Researcher: The target is the signal recognition particle 19 kDa protein from a Candidatus Bathyarchaeota archaeon: MNQSKFLKPVHMRKIIVWPAYLNLKNSRSMGRRVPRHLAIENPSIEEIFKAAIDLNLSPEIVNKAYPKNWLEVRKAIVMNKKESKLKTLKEICLKIKQYRTLKHKPSRSNTPA

The starting nanobody, numbered sequentially along its chain, is: QVQLVESGGGLVQTGGSLRLSCAASGRTSSIKAMGWFRQAPGKEREFVSSILLELGVTFYANSVKGRFTISRDNAKNTVYLQMNSLKAEDTAVYYCAAGEDERVSLKNEENANYWGQGTQVTVSS

The predicted pose of the binder on its target:
Amino acid sequence: MNQSKFLKPVHMRKIIVWPAYLNLKNSRSMGRRVPRHLAIENPSIEEIFKAAIDLNLSPEIVNKAYPKNWLEVRKAIVMNKKESKLKTLKEICLKIKQYRTLKHKPSRSNTPA
Amino acid sequence: QVQLVESGGGLVQTGGSLRLSCAASGRTSSIKAMGWFRQAPGKEREFVSSILLELGVTFYANSVKGRFTISRDNAKNTVYLQMNSLKAEDTAVYYCAAGEDERVSLKNEENANYWGQGTQVTVSS
């Protein structure tokens, strides 16, 4: 494993992704950051994590105060970004749509960890 | 320093089912993901399925979606591959693999740190 060169510029190789960013049920003022036509109804942390793995973004779950309500602690995912944060969010949404389109069976998607 | 031992392979007719097991031993606290690859004679080894041990998130090759189910028993350090609706093209040696980094995809076999010896699955028509 190549290490020791962790001087990633402050230039944000990592982003924090909150489920609210992607949630179709949120307005932009409530935190949605993708267009409605790409947004996902009630995306789960597991779906976002899976998408980030499939996109090779090295995701990690964190518990942090939510920016719109800092008294509330929520799970978010820290991950690498592609060319931009917005592009990364859009690709995550597209992956999740793909997962949901393929899910026609009782596939144990609710299997606990 | 992790050993992986597969079991459950065998001969089965098309349409049948088999369940593979892979038990991990040794420094099992270091493994974060486990999965299965397979290699048919004369072909390259290909990804079948994997699971993230903490989160339970699963991944499948397109050729097995809907027919195979991966699961885990963390108390036994064991993962299972339930293979249903078996086809002749599922005939292969199935290898268990384990990775130490849950943040990378086990679909890329370079991310696997440990490998089992393999178990033969033969699906007769």
């Amino acid at each position: 494993m190549n290490q020791s060169k962790f001087l990633k510029p402050v230039h944000m190789r990592k982003i924090i992704v909150w489920p609210a960013y992607l949630n179709l049920k949120n307005s932009r003022s409530m935190g949605r950051r993708v267009p409605r036509h790409l947004a996902i109804e009630n995306p789960s942390i597991e779906e976002i994590f899976k998408a980030a793995i499939d996109l090779n973004l090295s995701p990690e779950i964190v518990n942090k105060a939510y920016p719109k309500n800092w008294l509330e602690v929520r799970k978010a995912i820290v991950m690498n970004k592609k060319e931009s944060k917005l592009k990364t969010l859009k690709e995550i949404c597209l992956k999740i749509k793909q997962y949901r389109t393929l899910k026609h069976k009782p596939s144990r998607s609710n299997t606990p960890a | 320093q992790v050993q992986l031992v597969e079991s459950g392979g065998g001969l089965v007719q098309t349409g049948g089912s088999l369940r593979l097991s892979c038990a991990a031993s040794g420094r099992t606290s270091s493994i974060k993901a486990m999965g299965w690859f397979r290699q048919a004679p004369g072909k390259e080894r290909e990804f079948v399925s994997s699971i993230l041990l903490e989160l339970g998130v699963t991944f499948y090759a397109n050729s097995v979606k809907g027919r195979f189910t991966i699961s885990r028993d963390n108390a036994k350090n064991t993962v299972y591959l339930q293979m249903n609706s078996l086809k002749a093209e599922d005939t292969a040696v199935y290898y268990c693999a384990a990775g130490e980094d849950e943040r990378v995809s086990l679909k890329n076999e370079e991310n696997a740190n440990y490998w089992g010896q393999g178990t033969q699955v033969t699906v007769s028509s």

Modeller: All structures and effects here are computed predictions, and none has been confirmed by experiment.

Researcher: What do V57I in the binder's CDR2 and E102S in its CDR3 do?

Modeller: They give a predicted gain and become the current lead. The larger I57 keeps valine's contacts with target E46 and K50 and also reaches F49. S102, like the glutamate, only grazes target F49 and I53. Extra hydrophobic packing may help, but the pose also shifts and neither edit is isolated.

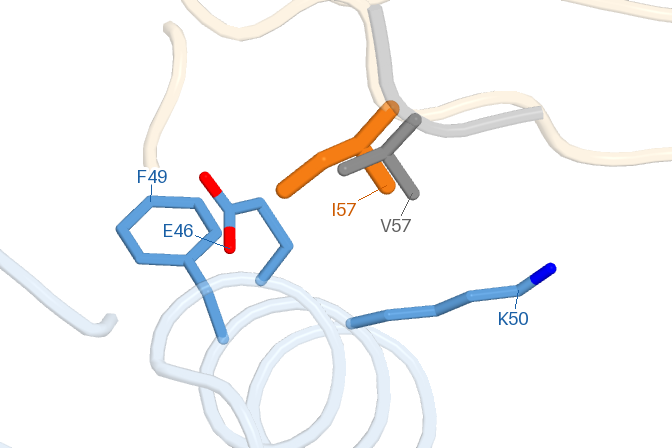
V57I beside target E46, F49 and K50, with the old side chain gray, the new one orange and target residues blue. Here and below, any dashes link polar atoms that lie close in one sampled model; the text goes by what most predictions agree on, which may be fewer bonds.

Researcher: And I57L with T58N?

Modeller: That is a large predicted loss. L57 meets the same target residues, and N58 keeps the backbone hydrogen bond to target K50, so the contacts don't explain it. Both edits remove a beta-branched side chain, which might alter the loop's shape.

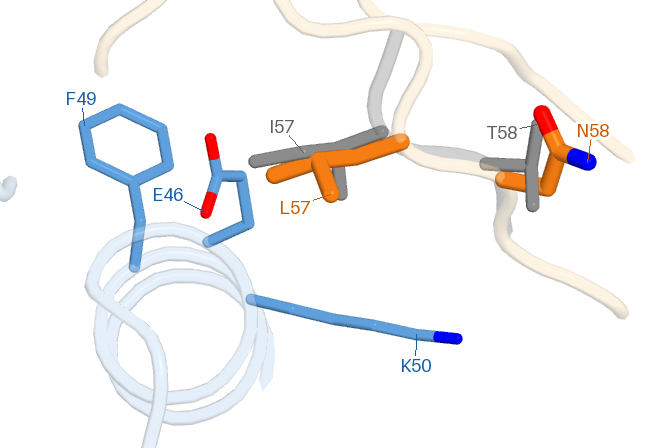
I57L and T58N with target E46, F49 and K50.

Researcher: How about S102Y and E110A, both in CDR3?

Modeller: The pair is predicted to be very harmful. Y102 lies against target F49 and E60, making more contact than serine did, while position 110 has no steady contact before or after. The cause is unclear.

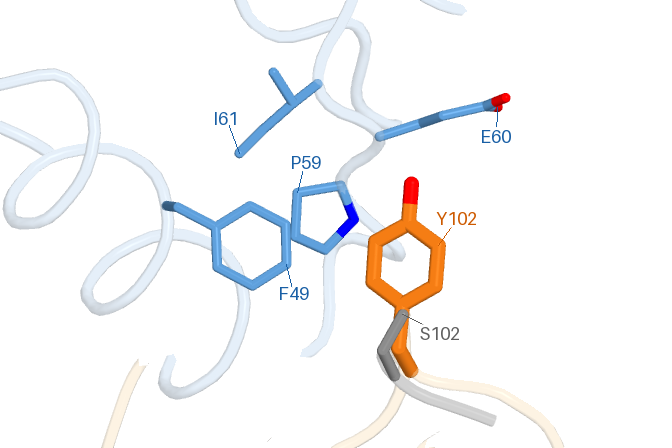
S102Y with target F49, P59, E60 and I61.

Researcher: What about I57V with R103Y?

Modeller: A large predicted loss, with no reliable pose. In the current lead, binder R103 rests on target S58, P59 and E60, where a flexible, positive side chain plausibly suits the nearby acid. Tyrosine lacks that charge, but shortening I57 may contribute too.

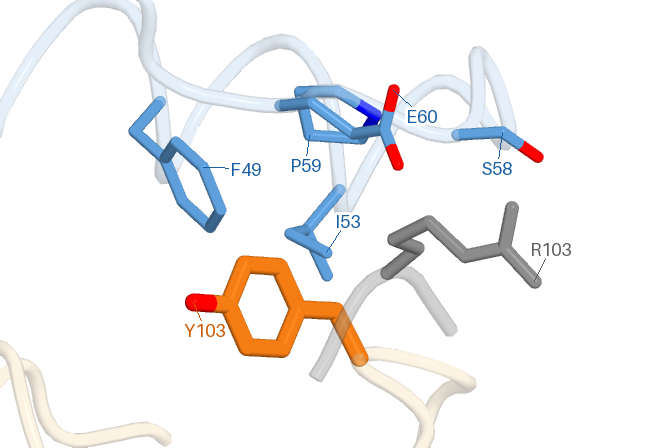
R103Y, overlaid on the earlier design's pose, with target F49, I53, S58, P59 and E60.

Researcher: And I57Y alone?

Modeller: It is predicted to be very harmful, leaving the binder's placement uncertain. Isoleucine fits against the target helix at E46, F49 and K50, and an aromatic ring is probably too bulky there.

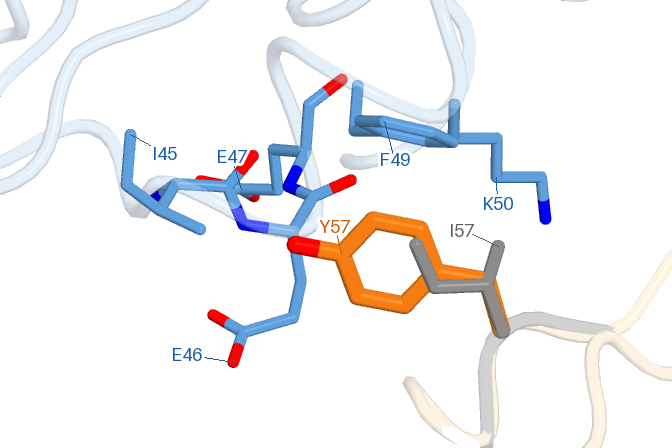
I57Y, overlaid on the earlier design's pose, with target I45, E46, E47, F49 and K50.

Researcher: What happens with L53W in CDR2 and V104Y in CDR3?

Modeller: The predicted loss is large, and no dependable pose emerges. Binder L53 had no steady target contact, and V104 only brushed target I53. Either large ring could crowd the interface or reshape its loop.

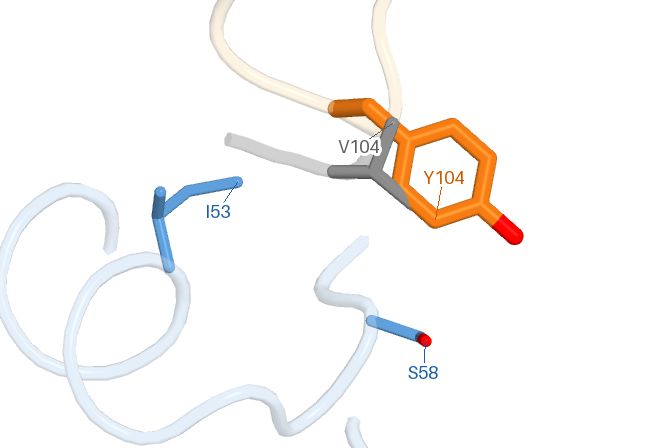
V104Y with target I53 and S58.

Researcher: And L52D with R103G?

Modeller: This variant is predicted to be very harmful and has no trustworthy pose. Aspartate puts a charge where binder L52 lay against target F49, while glycine removes the side chain spanning target S58 to E60. Either could be costly.

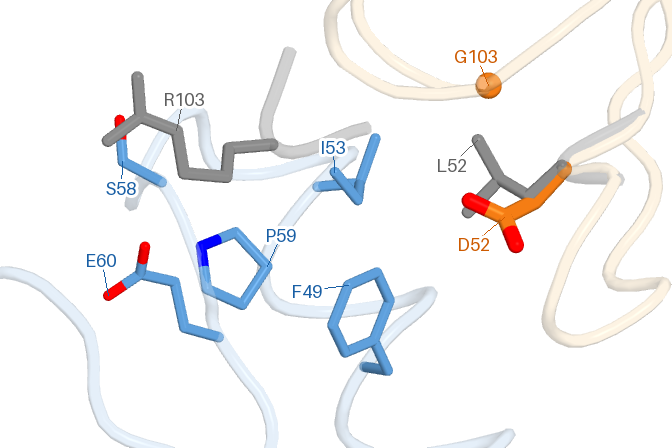
R103G and L52D, overlaid on the earlier design's pose, with target F49, I53, S58, P59 and E60.

Researcher: How does F59E in CDR2 fare with R103I?

Modeller: It brings a large predicted loss, and the pose is unresolved. Binder F59 covered target K50, I53 and D54. Glutamate gives up that ring and may repel D54, while isoleucine lacks arginine's reach and charge. Their effects can't be separated.

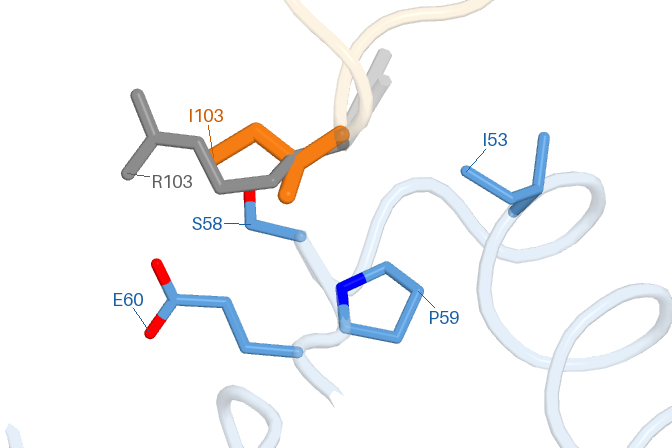
R103I, overlaid on the earlier design's pose, with target I53, S58, P59 and E60.

Researcher: What about V104D by itself?

Modeller: That is predicted to be very harmful, with no convincing placement. Although valine only skims target I53, a charge beside that hydrophobic side chain may be hard to accommodate.

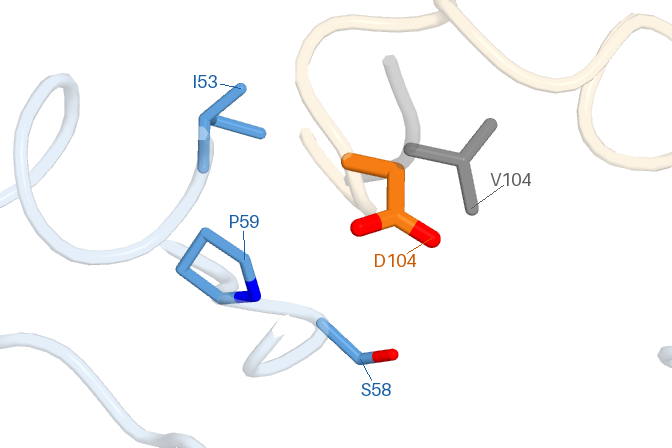
V104D with target I53, S58 and P59.

Researcher: And its neighbor, with S105N?

Modeller: A large predicted loss follows, again without a reliable pose. Serine's slight contact with target I53 explains little, though there may be no room for a larger side chain.

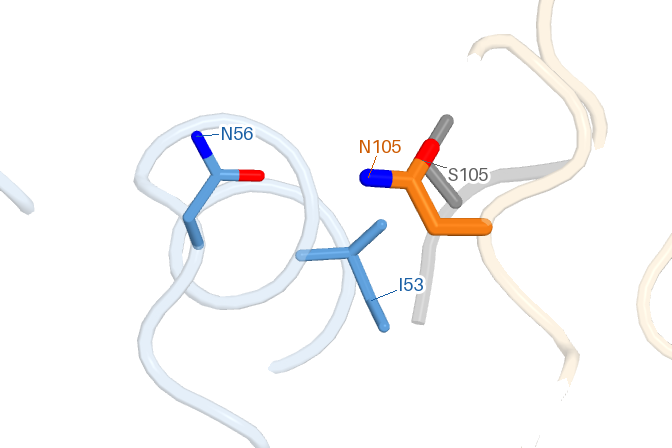
S105N, overlaid on the earlier design's pose, with target I53 and N56.

Researcher: What if I57L is paired with S102E?

Modeller: The combination is predicted to be very harmful, and the pose becomes uncertain. Leucine changes the shape presented to target E46, F49 and K50, while glutamate restores a charge near F49 and I53. Both L57 variants lose, which hints at a preference for isoleucine, but each carries another edit.

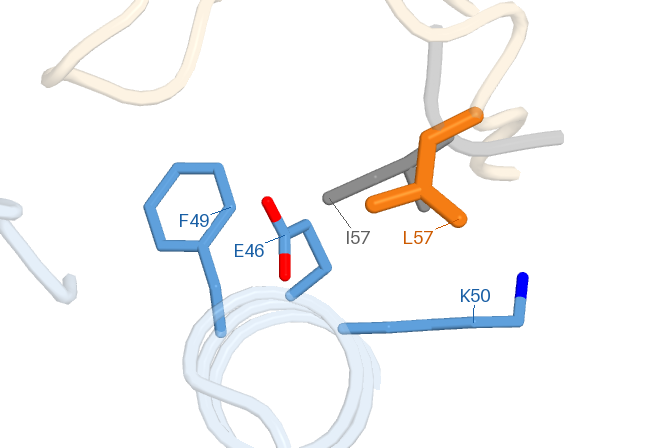
I57L with target E46, F49 and K50.

Researcher: And L55T in CDR2 with S105N?

Modeller: It is a large predicted loss with no settled pose. The shorter, polar threonine could weaken binder L55's packing on target F49 and I61. However, S105N does comparable damage alone, so this says little about L55T.

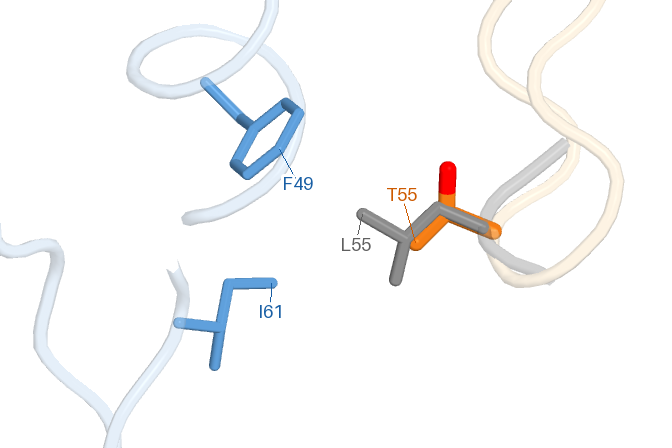
L55T, overlaid on the earlier design's pose, with target F49 and I61.

Researcher: What do F59W and S102Y do together?

Modeller: They are predicted to be helpful, and both carry into the current lead. W59 keeps the packing on target K50 and I53 and adds a hydrogen bond to D54, which tryptophan's ring NH can donate and phenylalanine cannot. Y102 lies against target F49 and E60, while binder R103 loses its E60 contact. Since S102Y lost alongside E110A, W59 is a plausible source of the gain, though it isn't isolated.

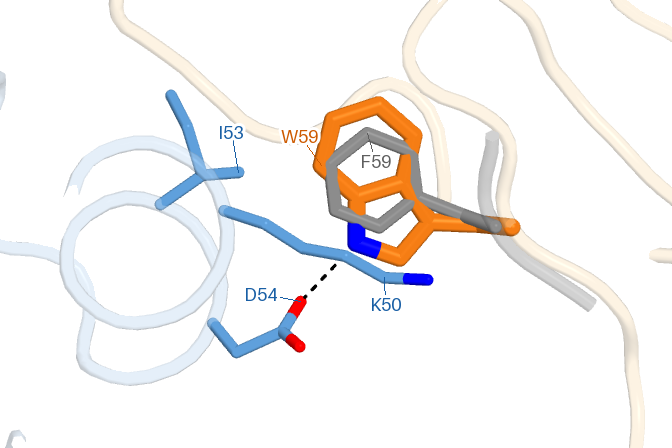
F59W with target K50, I53 and D54.

Researcher: What about W59F with K107Y in CDR3?

Modeller: The predicted loss is large, and the binder has no dependable placement. The edits remove both W59's hydrogen bond and K107's salt bridge to target D54. That suggests the aspartate needs a polar partner, without showing which matters more.

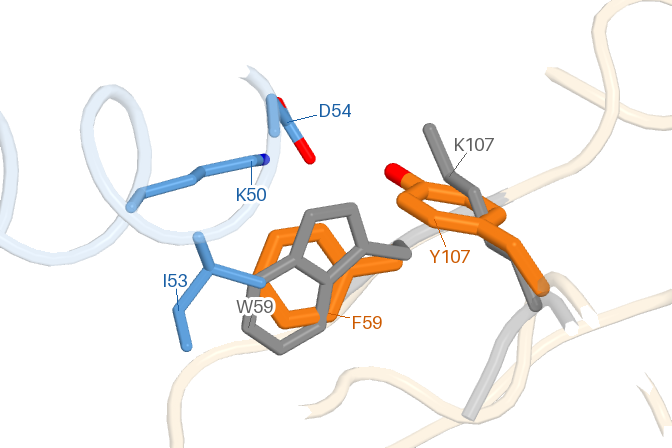
W59F and K107Y, overlaid on the earlier design's pose, with target K50, I53 and D54.

Researcher: And S105V?

Modeller: It is predicted to be harmful, though less so than the large losses. Valine grazes target D54 as well as I53, and binder R103 loses contact with target S58. As with asparagine, extra bulk may disturb CDR3.

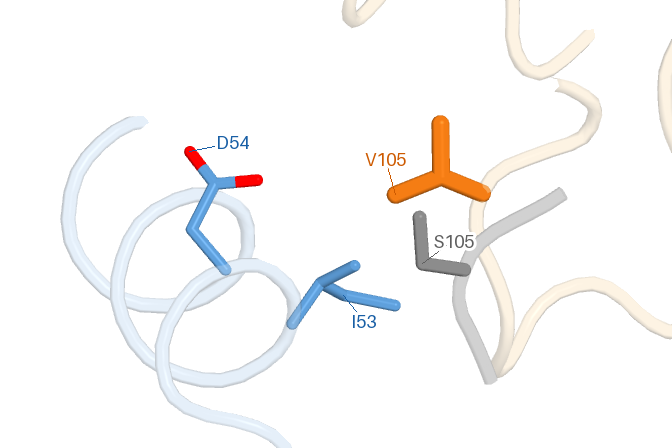
S105V with target I53 and D54.

Researcher: How does Y102M fare?

Modeller: It gives a predicted gain and becomes the current lead. Methionine keeps the packing on target F49 but leaves E60, the pose shifts, and binder R103 regains E60. A slimmer, flexible hydrophobic side chain may cover F49 while leaving the acid to arginine.

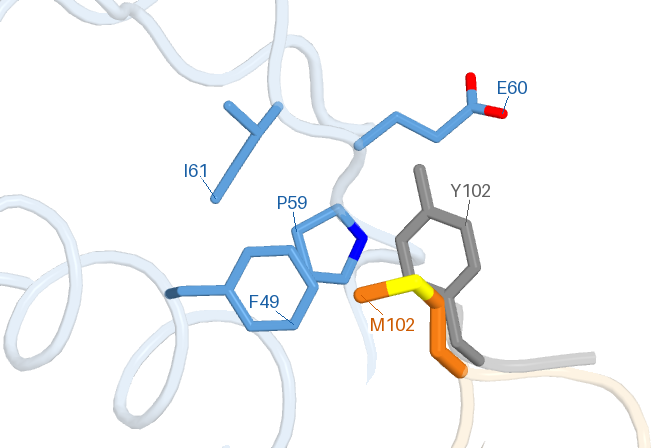
Y102M with target F49, P59, E60 and I61.

Researcher: Which design is best overall?

Modeller: The one carrying V57I, F59W and E102M, a large predicted gain over the start, with a confidently modelled interface: QVQLVESGGGLVQTGGSLRLSCAASGRTSSIKAMGWFRQAPGKEREFVSSILLELGITWYANSVKGRFTISRDNAKNTVYLQMNSLKAEDTAVYYCAAGEDMRVSLKNEENANYWGQGTQVTVSS

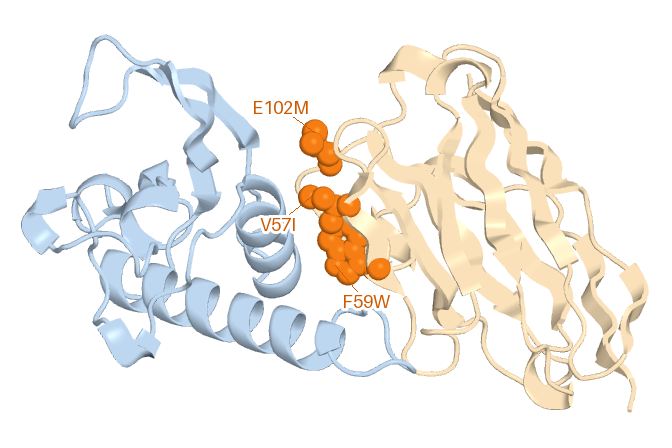
The whole final complex, target pale blue and binder pale orange, with side chains that differ from the start as orange spheres.

Researcher: So what does this target want from a binder?

Modeller: The predictions favor hydrophobic cover around target F49, supplied by binder L52, L55, I57 and M102, with L55 also reaching target I61. Along the same helix, they favor a backbone hydrogen bond from binder T58 to target K50, and a tryptophan at 59 that rests on K50 and I53 and donates a hydrogen bond to D54. Binder R103 appears to suit target S58, P59 and E60, although it was only replaced alongside other edits. K107's salt bridge is absent from the final interface, so its importance is uncertain.

The clearest things to avoid in the binder are tyrosine at 57, aspartate at 104, and asparagine or valine in place of the small S105. Those last two positions hardly contact the target, yet the predictions favor leaving them alone.